A binder at this site has to cover a hydrophobic patch while satisfying the charged side chains around it. The target is a plasmid stabilization protein from Methylocystis, and its mostly helical surface sets leucines and phenylalanines beside both arginines and acidic residues.

Target sequence: MTRKVAFSNATLRDLDEIFEYLAEQSQDLARARRLLDSILDHLEKIASFSTMFGRPRDELALGLRGFAYKKYVIYLRYEGKSLLVVNILHARRDAQALFGPEGGPSP

Starting nanobody: QVQLQESGGGLVQAGGSLRLSCAASGSNVSLNNPGWYRQAPGKQREFVAISLRIFAFYAGSVKGRFTISRDNAKNTVYLQMNSLEPEDTAVYYCNVLQGGVNYWGQGTQVTVSA

This is the structural model for those sequences.
């Protein structure tokens, strides 16, 4: 069963932030474009399989799954014929702070 | 290999609109990752807009005013430019990233008068 990849509004913001960061840091827009293109290719590949990918991450949000790709962790949820991408975050980001209850301010 | 040809540039008053076209030709042409760049006199070429699948990314200075689009049946990429400002004056270049290779057009001049 091939699923259609869908993107949350949070993912749209994540992609904008990733693009802006890479464009500012390297001035090498071709590299940023290739990286984003490879992430999207990978998501379409995952959506082409009938099996569900990623580790369950229900501790972050019910039905959430996540897997690492390059320097990022891709968070997704399977919703019938759709594969919903919930967020794409740099691997060093604290996912607990994003999805879970606020654990209190860091010093 | 891909060949790109821009058209639609010209002189326009501030506040006006232009639509640039970029016709792609060659074997195995793919418009999955097209873009527009511009270069004003004495400045480095800068990013304007990039289309990536269903996404588009814009330079902050053109967000909300410019729209990249494509017609795959015509192998053509467009840049709709609205609310033009004198600072938008530049040579505009079409670009396609395909197979890890950048292909560039020859450029089309856009001049925005006050």
């Amino acid at each position: 069963m091939t699923r259609k990849v869908a993107f949350s509004n949070a993912t749209l913001r994540d992609l904008d932030e990733i693009f802006e960061y890479l464009a500012e840091q390297s001035q090498d827009l071709a590299r940023a474009r290739r990286l984003l293109d490879s992430i999207l290719d990978h998501l379409e590949k995952i959506a082409s399989f009938s099996t569900m990918f990623g580790r369950p991450r229900d501790e972050l949000a019910l039905g959430l799954r996540g897997f690492a790709y390059k320097k990022y962790v891709i968070y997704l949820r399977y919703e019938g014929k759709s594969l919903l991408v919930v967020n794409i975050l740099h691997a060093r980001r604290d996912a607990q702070a994003l999805f879970g209850p606020e654990g209190g301010p860091s010093p | 290999q891909v060949q790109l040809q821009e058209s639609g540039g010209g002189l326009v008053q501030a506040g006006g609109s232009l639509r640039l076209s970029c016709a792609a030709s060659g074997s195995n042409v793919s418009l999955n990752n097209p873009g527009w760049y511009r270069q004003a006199p004495g400045k480095q070429r800068e990013f304007v807009a990039i289309s990536l699948r269903i996404f588009a990314f814009y330079a902050g200075s053109v967000k909300g005013r410019f729209t990249i689009s494509r017609d795959n049946a015509k192998n053509t990429v467009y840049l709709q430019m609205n609310s033009l400002e004198p600072e938008d004056t530049a040579v505009y270049y079409c670009n396609v990233l395909q197979g890890g290779v950048n292909y560039w057009g020859q450029g089309t001049q856009v001049t925005v008068s006050a």

Numbering runs sequentially along each chain, without an antibody scheme. All structures and mutation effects are inferred from computational predictions of the interface, not measured. Each design mutates the baseline, the best nanobody so far, and its mutations carry forward only if it improves on that baseline.

The first design puts leucine in place of Phe57, which rests on target Leu15, Asp16, Phe19 and Leu36, and threonine in place of Leu97, which lies against target Arg33. Predicted binding is much weaker, and no reliable complex emerges. Both mutations remove nonpolar surface, so either could be responsible.

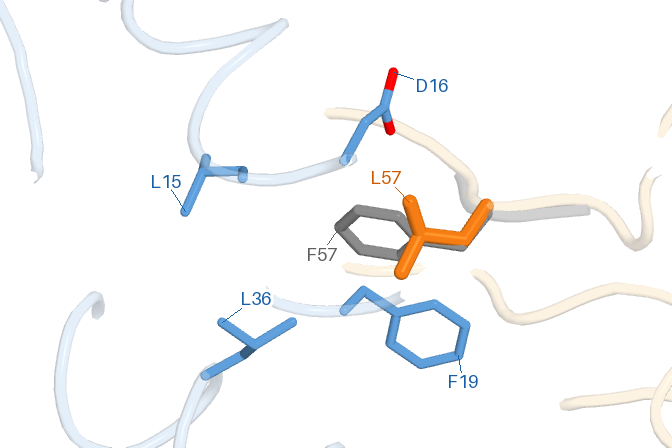
Leucine (orange) in place of Phe57 (gray), overlaid on the earlier pose with target Leu15, Asp16, Phe19 and Leu36 (blue). Here and below, any dashes link polar atoms that lie close in one sampled model; the text counts only contacts that most of the models share.

Next comes tyrosine in place of Phe57, on that same patch, with threonine in place of Asn33, which hydrogen-bonds to target Arg33. This is expected to reduce affinity. Thr33 keeps only the backbone hydrogen bond, Tyr57 misses target Leu15, and salt bridges to target Glu20 and Glu44 disappear. Even these modest substitutions seem to disturb the fit.

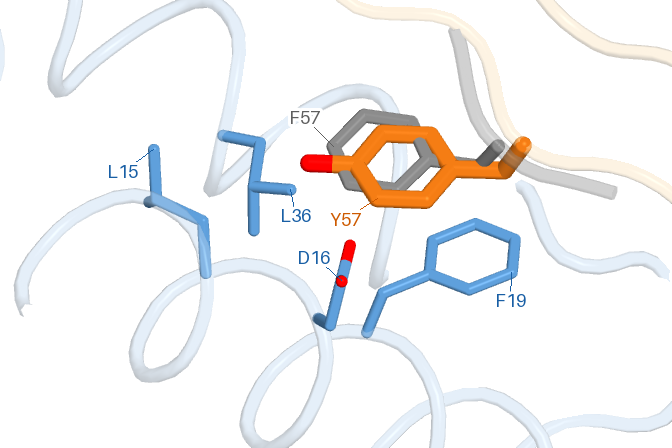
Tyrosine in place of Phe57, with target Leu15, Asp16, Phe19 and Leu36.

Binder Phe55 touches target Phe7, Leu12, Leu15 and Leu40, while Leu97 meets target Arg33. With leucine in place of Phe55 and phenylalanine in place of Leu97, predicted binding is stronger, and this becomes the baseline. Leu55 retains only target Leu15 and Leu40, but Phe97 spans target Ala30, Arg33 and Arg34. That broader coverage may explain the gain, though neither mutation is tested alone.

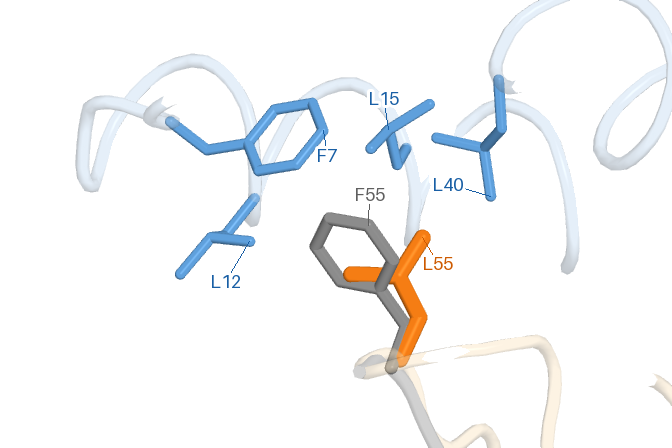
Leucine in place of Phe55, with target Phe7, Leu12, Leu15 and Leu40.

Isoleucine in place of Leu52, which contacts target Leu36, Asp37 and Leu40, now accompanies leucine in place of Phe57 on the hydrophobic patch. The pair is expected to reduce affinity sharply. The nanobody cannot be placed with confidence, and suspicion falls on the recurring loss of the ring.

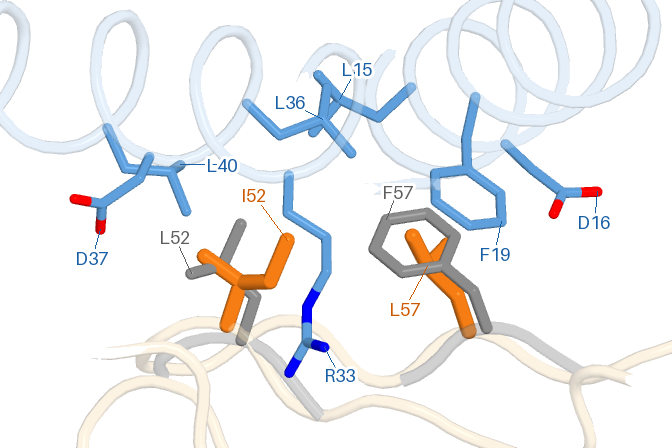
Isoleucine in place of Leu52 and leucine in place of Phe57, near target Phe19, Leu36 and Leu40.

Another design combines leucine in place of Phe57 with leucine in place of Val96, which only grazes target Arg33. Predicted binding is far weaker, with no dependable pose. Three unfavorable designs now share Leu57, suggesting that the patch around target Phe19 needs a broad aromatic face.

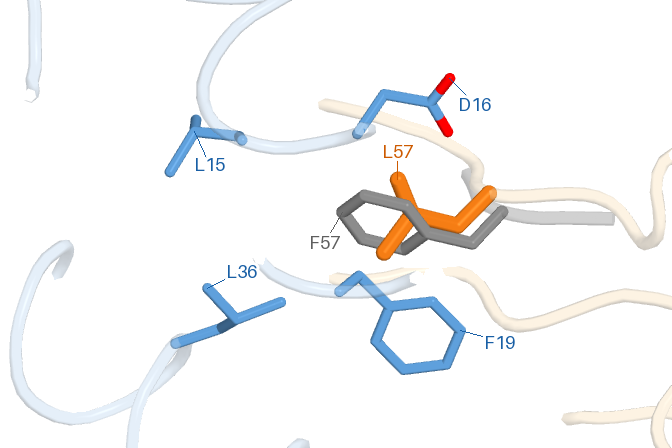
Leucine in place of Phe57, facing target Leu15, Asp16, Phe19 and Leu36.

Arginine goes in place of Leu52, beside target Leu36, Asp37 and Leu40, and threonine in place of Asn95, a hydrogen-bond partner of target Arg33. Expected affinity drops steeply. The geometry is uncertain, but burying a long, charged side chain against leucines could be costly.

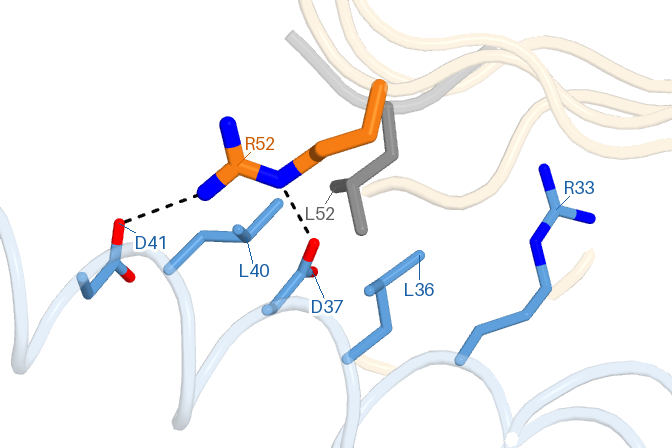
Arginine in place of Leu52, with target Leu36, Asp37, Leu40 and Asp41.

Histidine in place of Pro34, which brushes target Arg33, is paired with valine in place of Leu52, on target Leu36, Asp37 and Leu40. Predicted binding is essentially unchanged, so the baseline stays. His34 remains peripheral, and Val52 keeps both target leucines, apparently enough for this position.

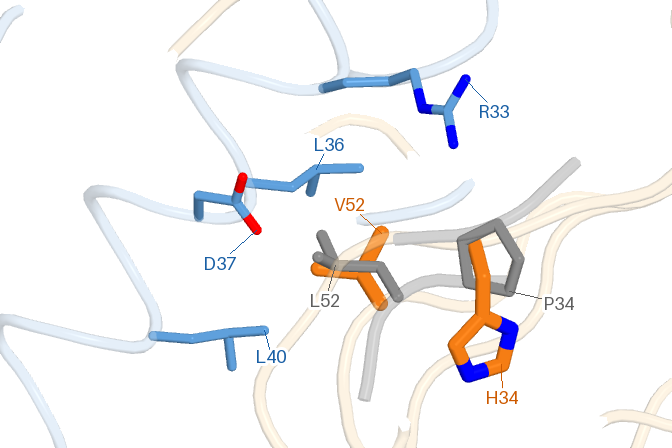
Valine in place of Leu52 and histidine in place of Pro34, with target Arg33, Leu36, Asp37 and Leu40.

The following design has asparagine in place of Ser30, which has no lasting target contact, and threonine in place of Pro34, at the fringe of target Arg33. It is expected to enhance affinity, and both mutations are kept. Neither residue gains a contact, so the contacts leave this unexplained; an effect on CDR1 shape is possible.

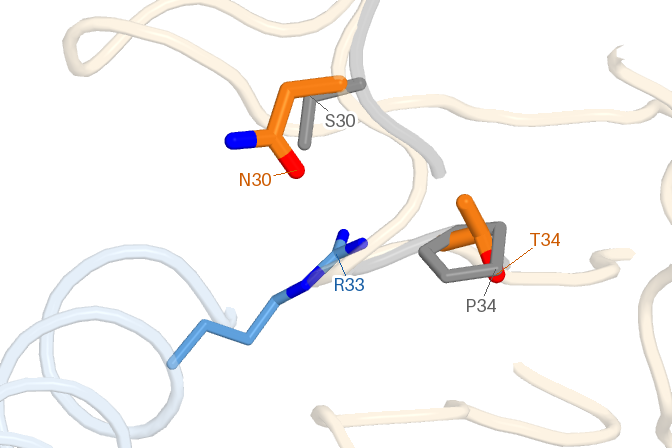
Threonine in place of Pro34 and asparagine in place of Ser30, with target Arg33.

Binder Arg53 forms salt bridges with target Asp37 and Asp41 and leans on Leu40, while binder Asn95 hydrogen-bonds to target Arg33. Tyrosine in place of Arg53 and threonine in place of Asn95 make predicted binding much weaker. Tyr53 hydrogen-bonds to target Asp41 and Thr95 still bonds to target Arg33, though binder Tyr37 no longer does. Lost charge pairing is a likely cause.

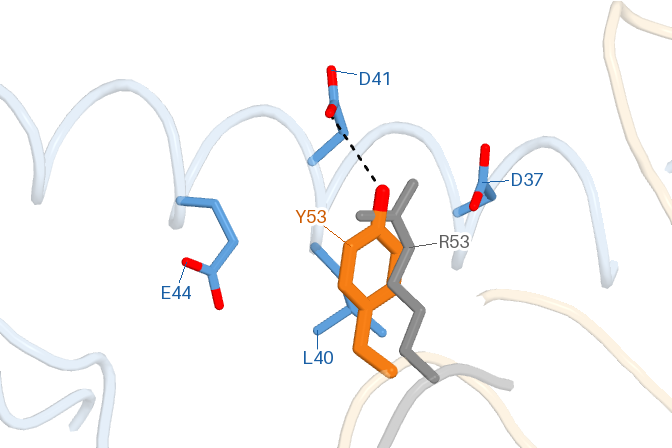
Tyrosine in place of Arg53, with target Asp37, Leu40, Asp41 and Glu44.

Tyrosine in place of Leu52 and aspartate in place of Arg53 change two neighbors that both contact target Asp37 and Leu40. A large loss of affinity is predicted, without a credible pose. Aspartate would face an acidic cluster, and tyrosine may crowd the helix.

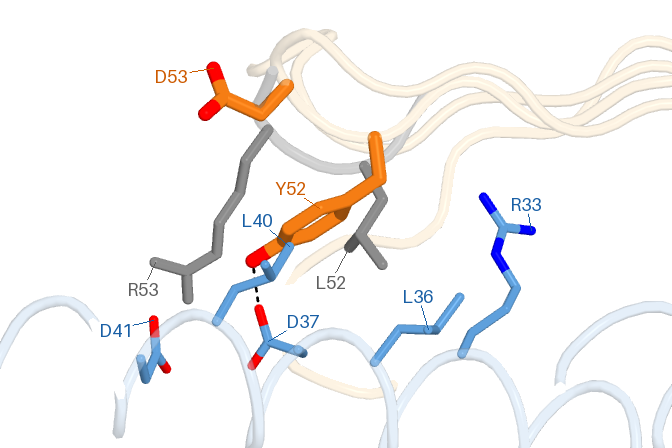
Tyrosine in place of Leu52 and aspartate in place of Arg53, near target Leu36, Asp37, Leu40 and Asp41.

Serine in place of the salt-bridging Arg53 comes with threonine in place of Ile54, which sits against target Phe7. Predicted binding is far weaker. Ser53 scarcely reaches target Leu40, and Thr54 only skims target Phe7. These small polar residues apparently give up both charge pairing and hydrophobic contact.

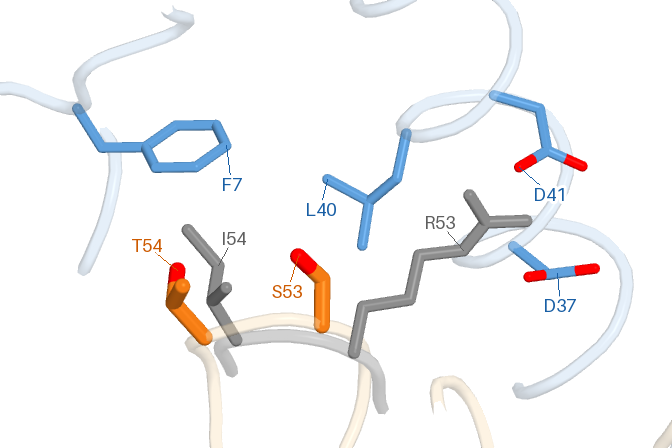
Serine in place of Arg53 and threonine in place of Ile54, with target Phe7, Asp37, Leu40 and Asp41.

In CDR1, arginine goes in place of Asn33, which hydrogen-bonds to target Arg33, and alanine in place of Thr34, which hardly touches it. This is expected to reduce affinity greatly. No trustworthy complex results, perhaps because the new arginine repels the target's own.

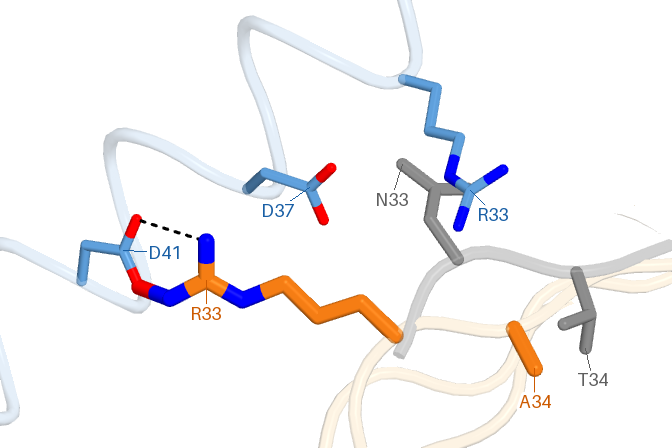
Arginine in place of Asn33 and alanine in place of Thr34, with target Arg33, Asp37 and Asp41.

Threonine in place of Asn33, the partner of target Arg33, is now combined with isoleucine in place of Leu52, on target Leu36, Asp37 and Leu40. Predicted binding weakens. Ile52 contacts target Arg33 and Leu36, while binder Thr33 and Tyr37 make no hydrogen bonds to that arginine. Both Thr33 designs thus lose hydrogen bonding there, a plausible common cause.

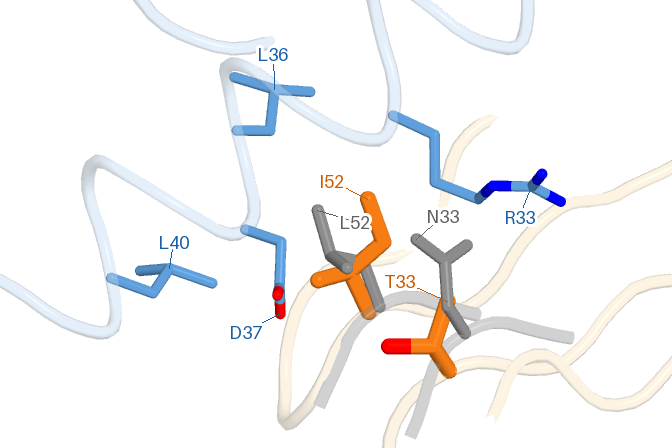
Isoleucine in place of Leu52 and threonine in place of Asn33, with target Arg33, Leu36, Asp37 and Leu40.

Glutamate in place of Asn33 and glutamine in place of Thr34 revisit the CDR1 pair beside target Arg33. Modelled binding is much weaker. Glu33 ends up near target Asp37, Gln34 makes no stable contact, and binder Phe97 loses target Ala30 and Arg34. Repulsion between the acids probably outweighs any attraction to the arginine.

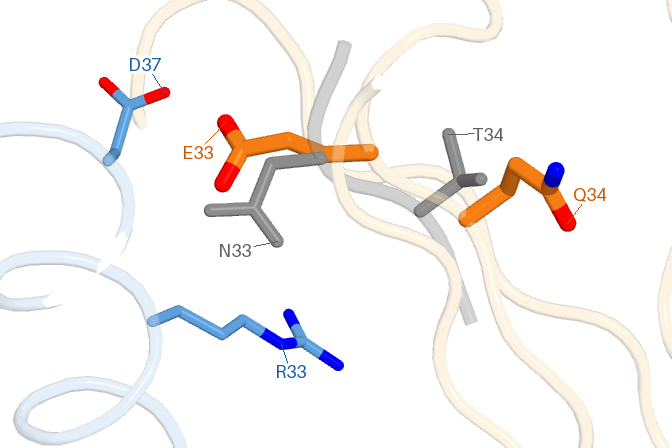
Glutamate in place of Asn33 and glutamine in place of Thr34, with target Arg33 and Asp37.

Isoleucine in place of Leu52, on target Leu36, Asp37 and Leu40, is tried with aspartate in place of Gly100, which has no regular target partner. The pair is expected to enhance affinity and joins the baseline. Asp100 forms a salt bridge with target Arg34, and Ile52 lies along target Arg33, Leu36 and Asp37, although binder Lys63 loses its bridge to target Glu20. The new charge pair is the likelier contributor, but it is not isolated.

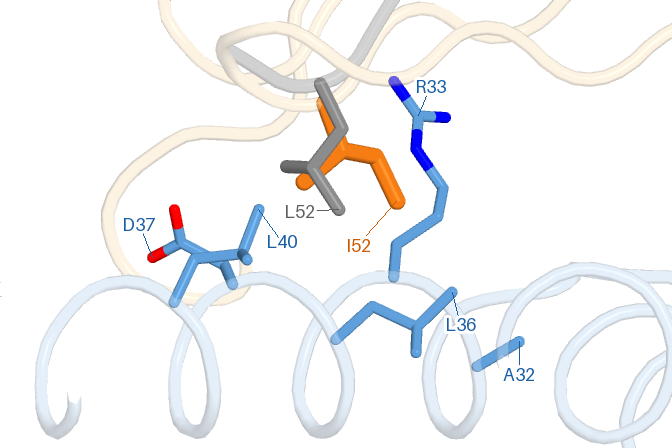
Isoleucine in place of Leu52, with target Ala32, Arg33, Leu36, Asp37 and Leu40.

Alanine in place of Thr34, marginal to target Arg33, accompanies aspartate in place of Phe97, which covers target Ala30, Arg33 and Arg34. Predicted binding is weaker. Asp97 pairs with target Arg34 while Asp100 lets go, so the design seems to surrender the ring's packing merely to relocate a salt bridge.

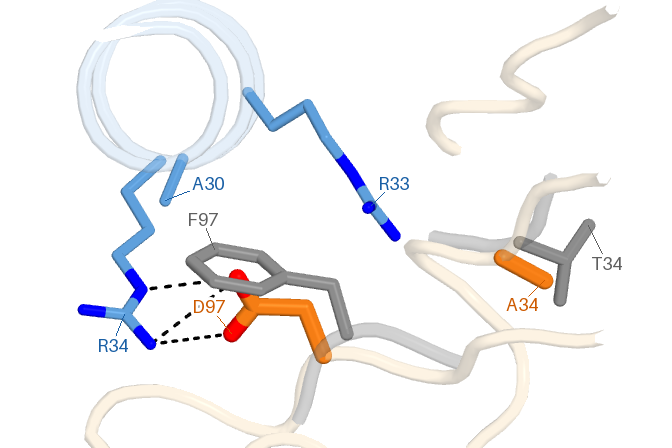
Aspartate in place of Phe97 and alanine in place of Thr34, with target Ala30, Arg33 and Arg34.

Aspartate goes in place of Leu55, which touches target Leu15 and Leu40, and serine in place of Phe97, over target Ala30, Arg33 and Arg34. Expected affinity falls heavily, and the pose is unresolved. Putting a charge among leucines and removing the ring could both contribute.

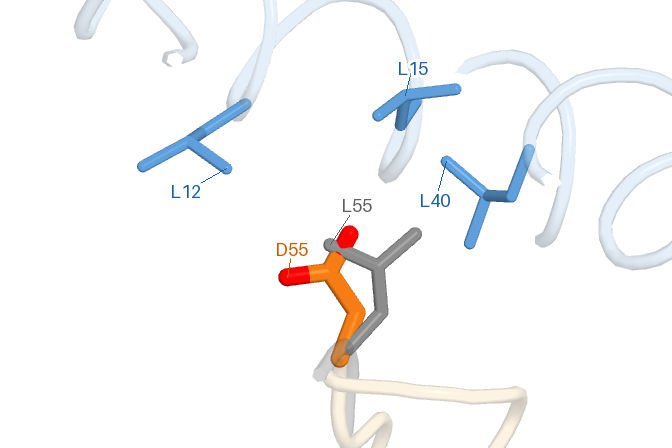
Aspartate in place of Leu55, overlaid on the earlier pose with target Leu12, Leu15 and Leu40.

The best design carries Asn30, Thr34, Ile52, Leu55, Phe97 and Asp100. It has a confidently modelled interface and far stronger predicted binding than the starting nanobody.

Final sequence: QVQLQESGGGLVQAGGSLRLSCAASGSNVNLNNTGWYRQAPGKQREFVAISIRILAFYAGSVKGRFTISRDNAKNTVYLQMNSLEPEDTAVYYCNVFQGDVNYWGQGTQVTVSA

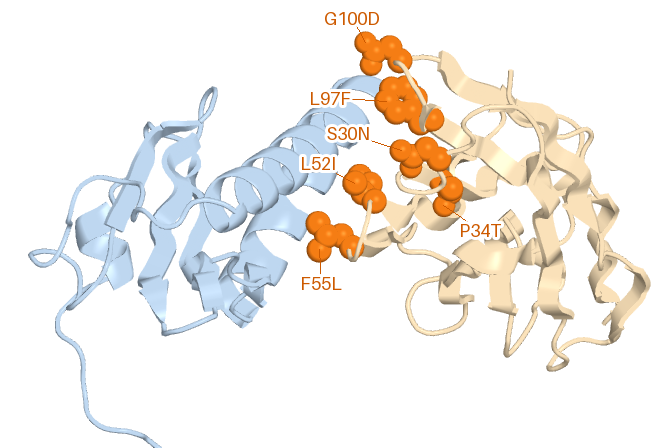
The final complex, with the target pale blue, the binder pale orange and side chains that differ from the start as orange spheres.

For this target, the predictions favor a hydrophobic center built on CDR2: phenylalanine at binder position 57 against target Phe19 and Leu36, a branched aliphatic residue at 52, and nonpolar side chains at 54 and 55. Binder Phe47 and Ile50, never varied, extend the cover to target Leu29.

Around that center, they favor arginine at binder position 53 facing target Asp37, Asp41 and Glu44, and neutral hydrogen bonding to target Arg33 from binder Asn33, Tyr37 and Asn95. In CDR3, a ring at 97 and an acid at 100 appear to engage target Arg34 in complementary ways. The predictions disfavor leucine at 57, losing Arg53 or Phe97, and charges at binder positions 33, 52 or 55. Because every design changes two residues, each of these preferences remains an inference.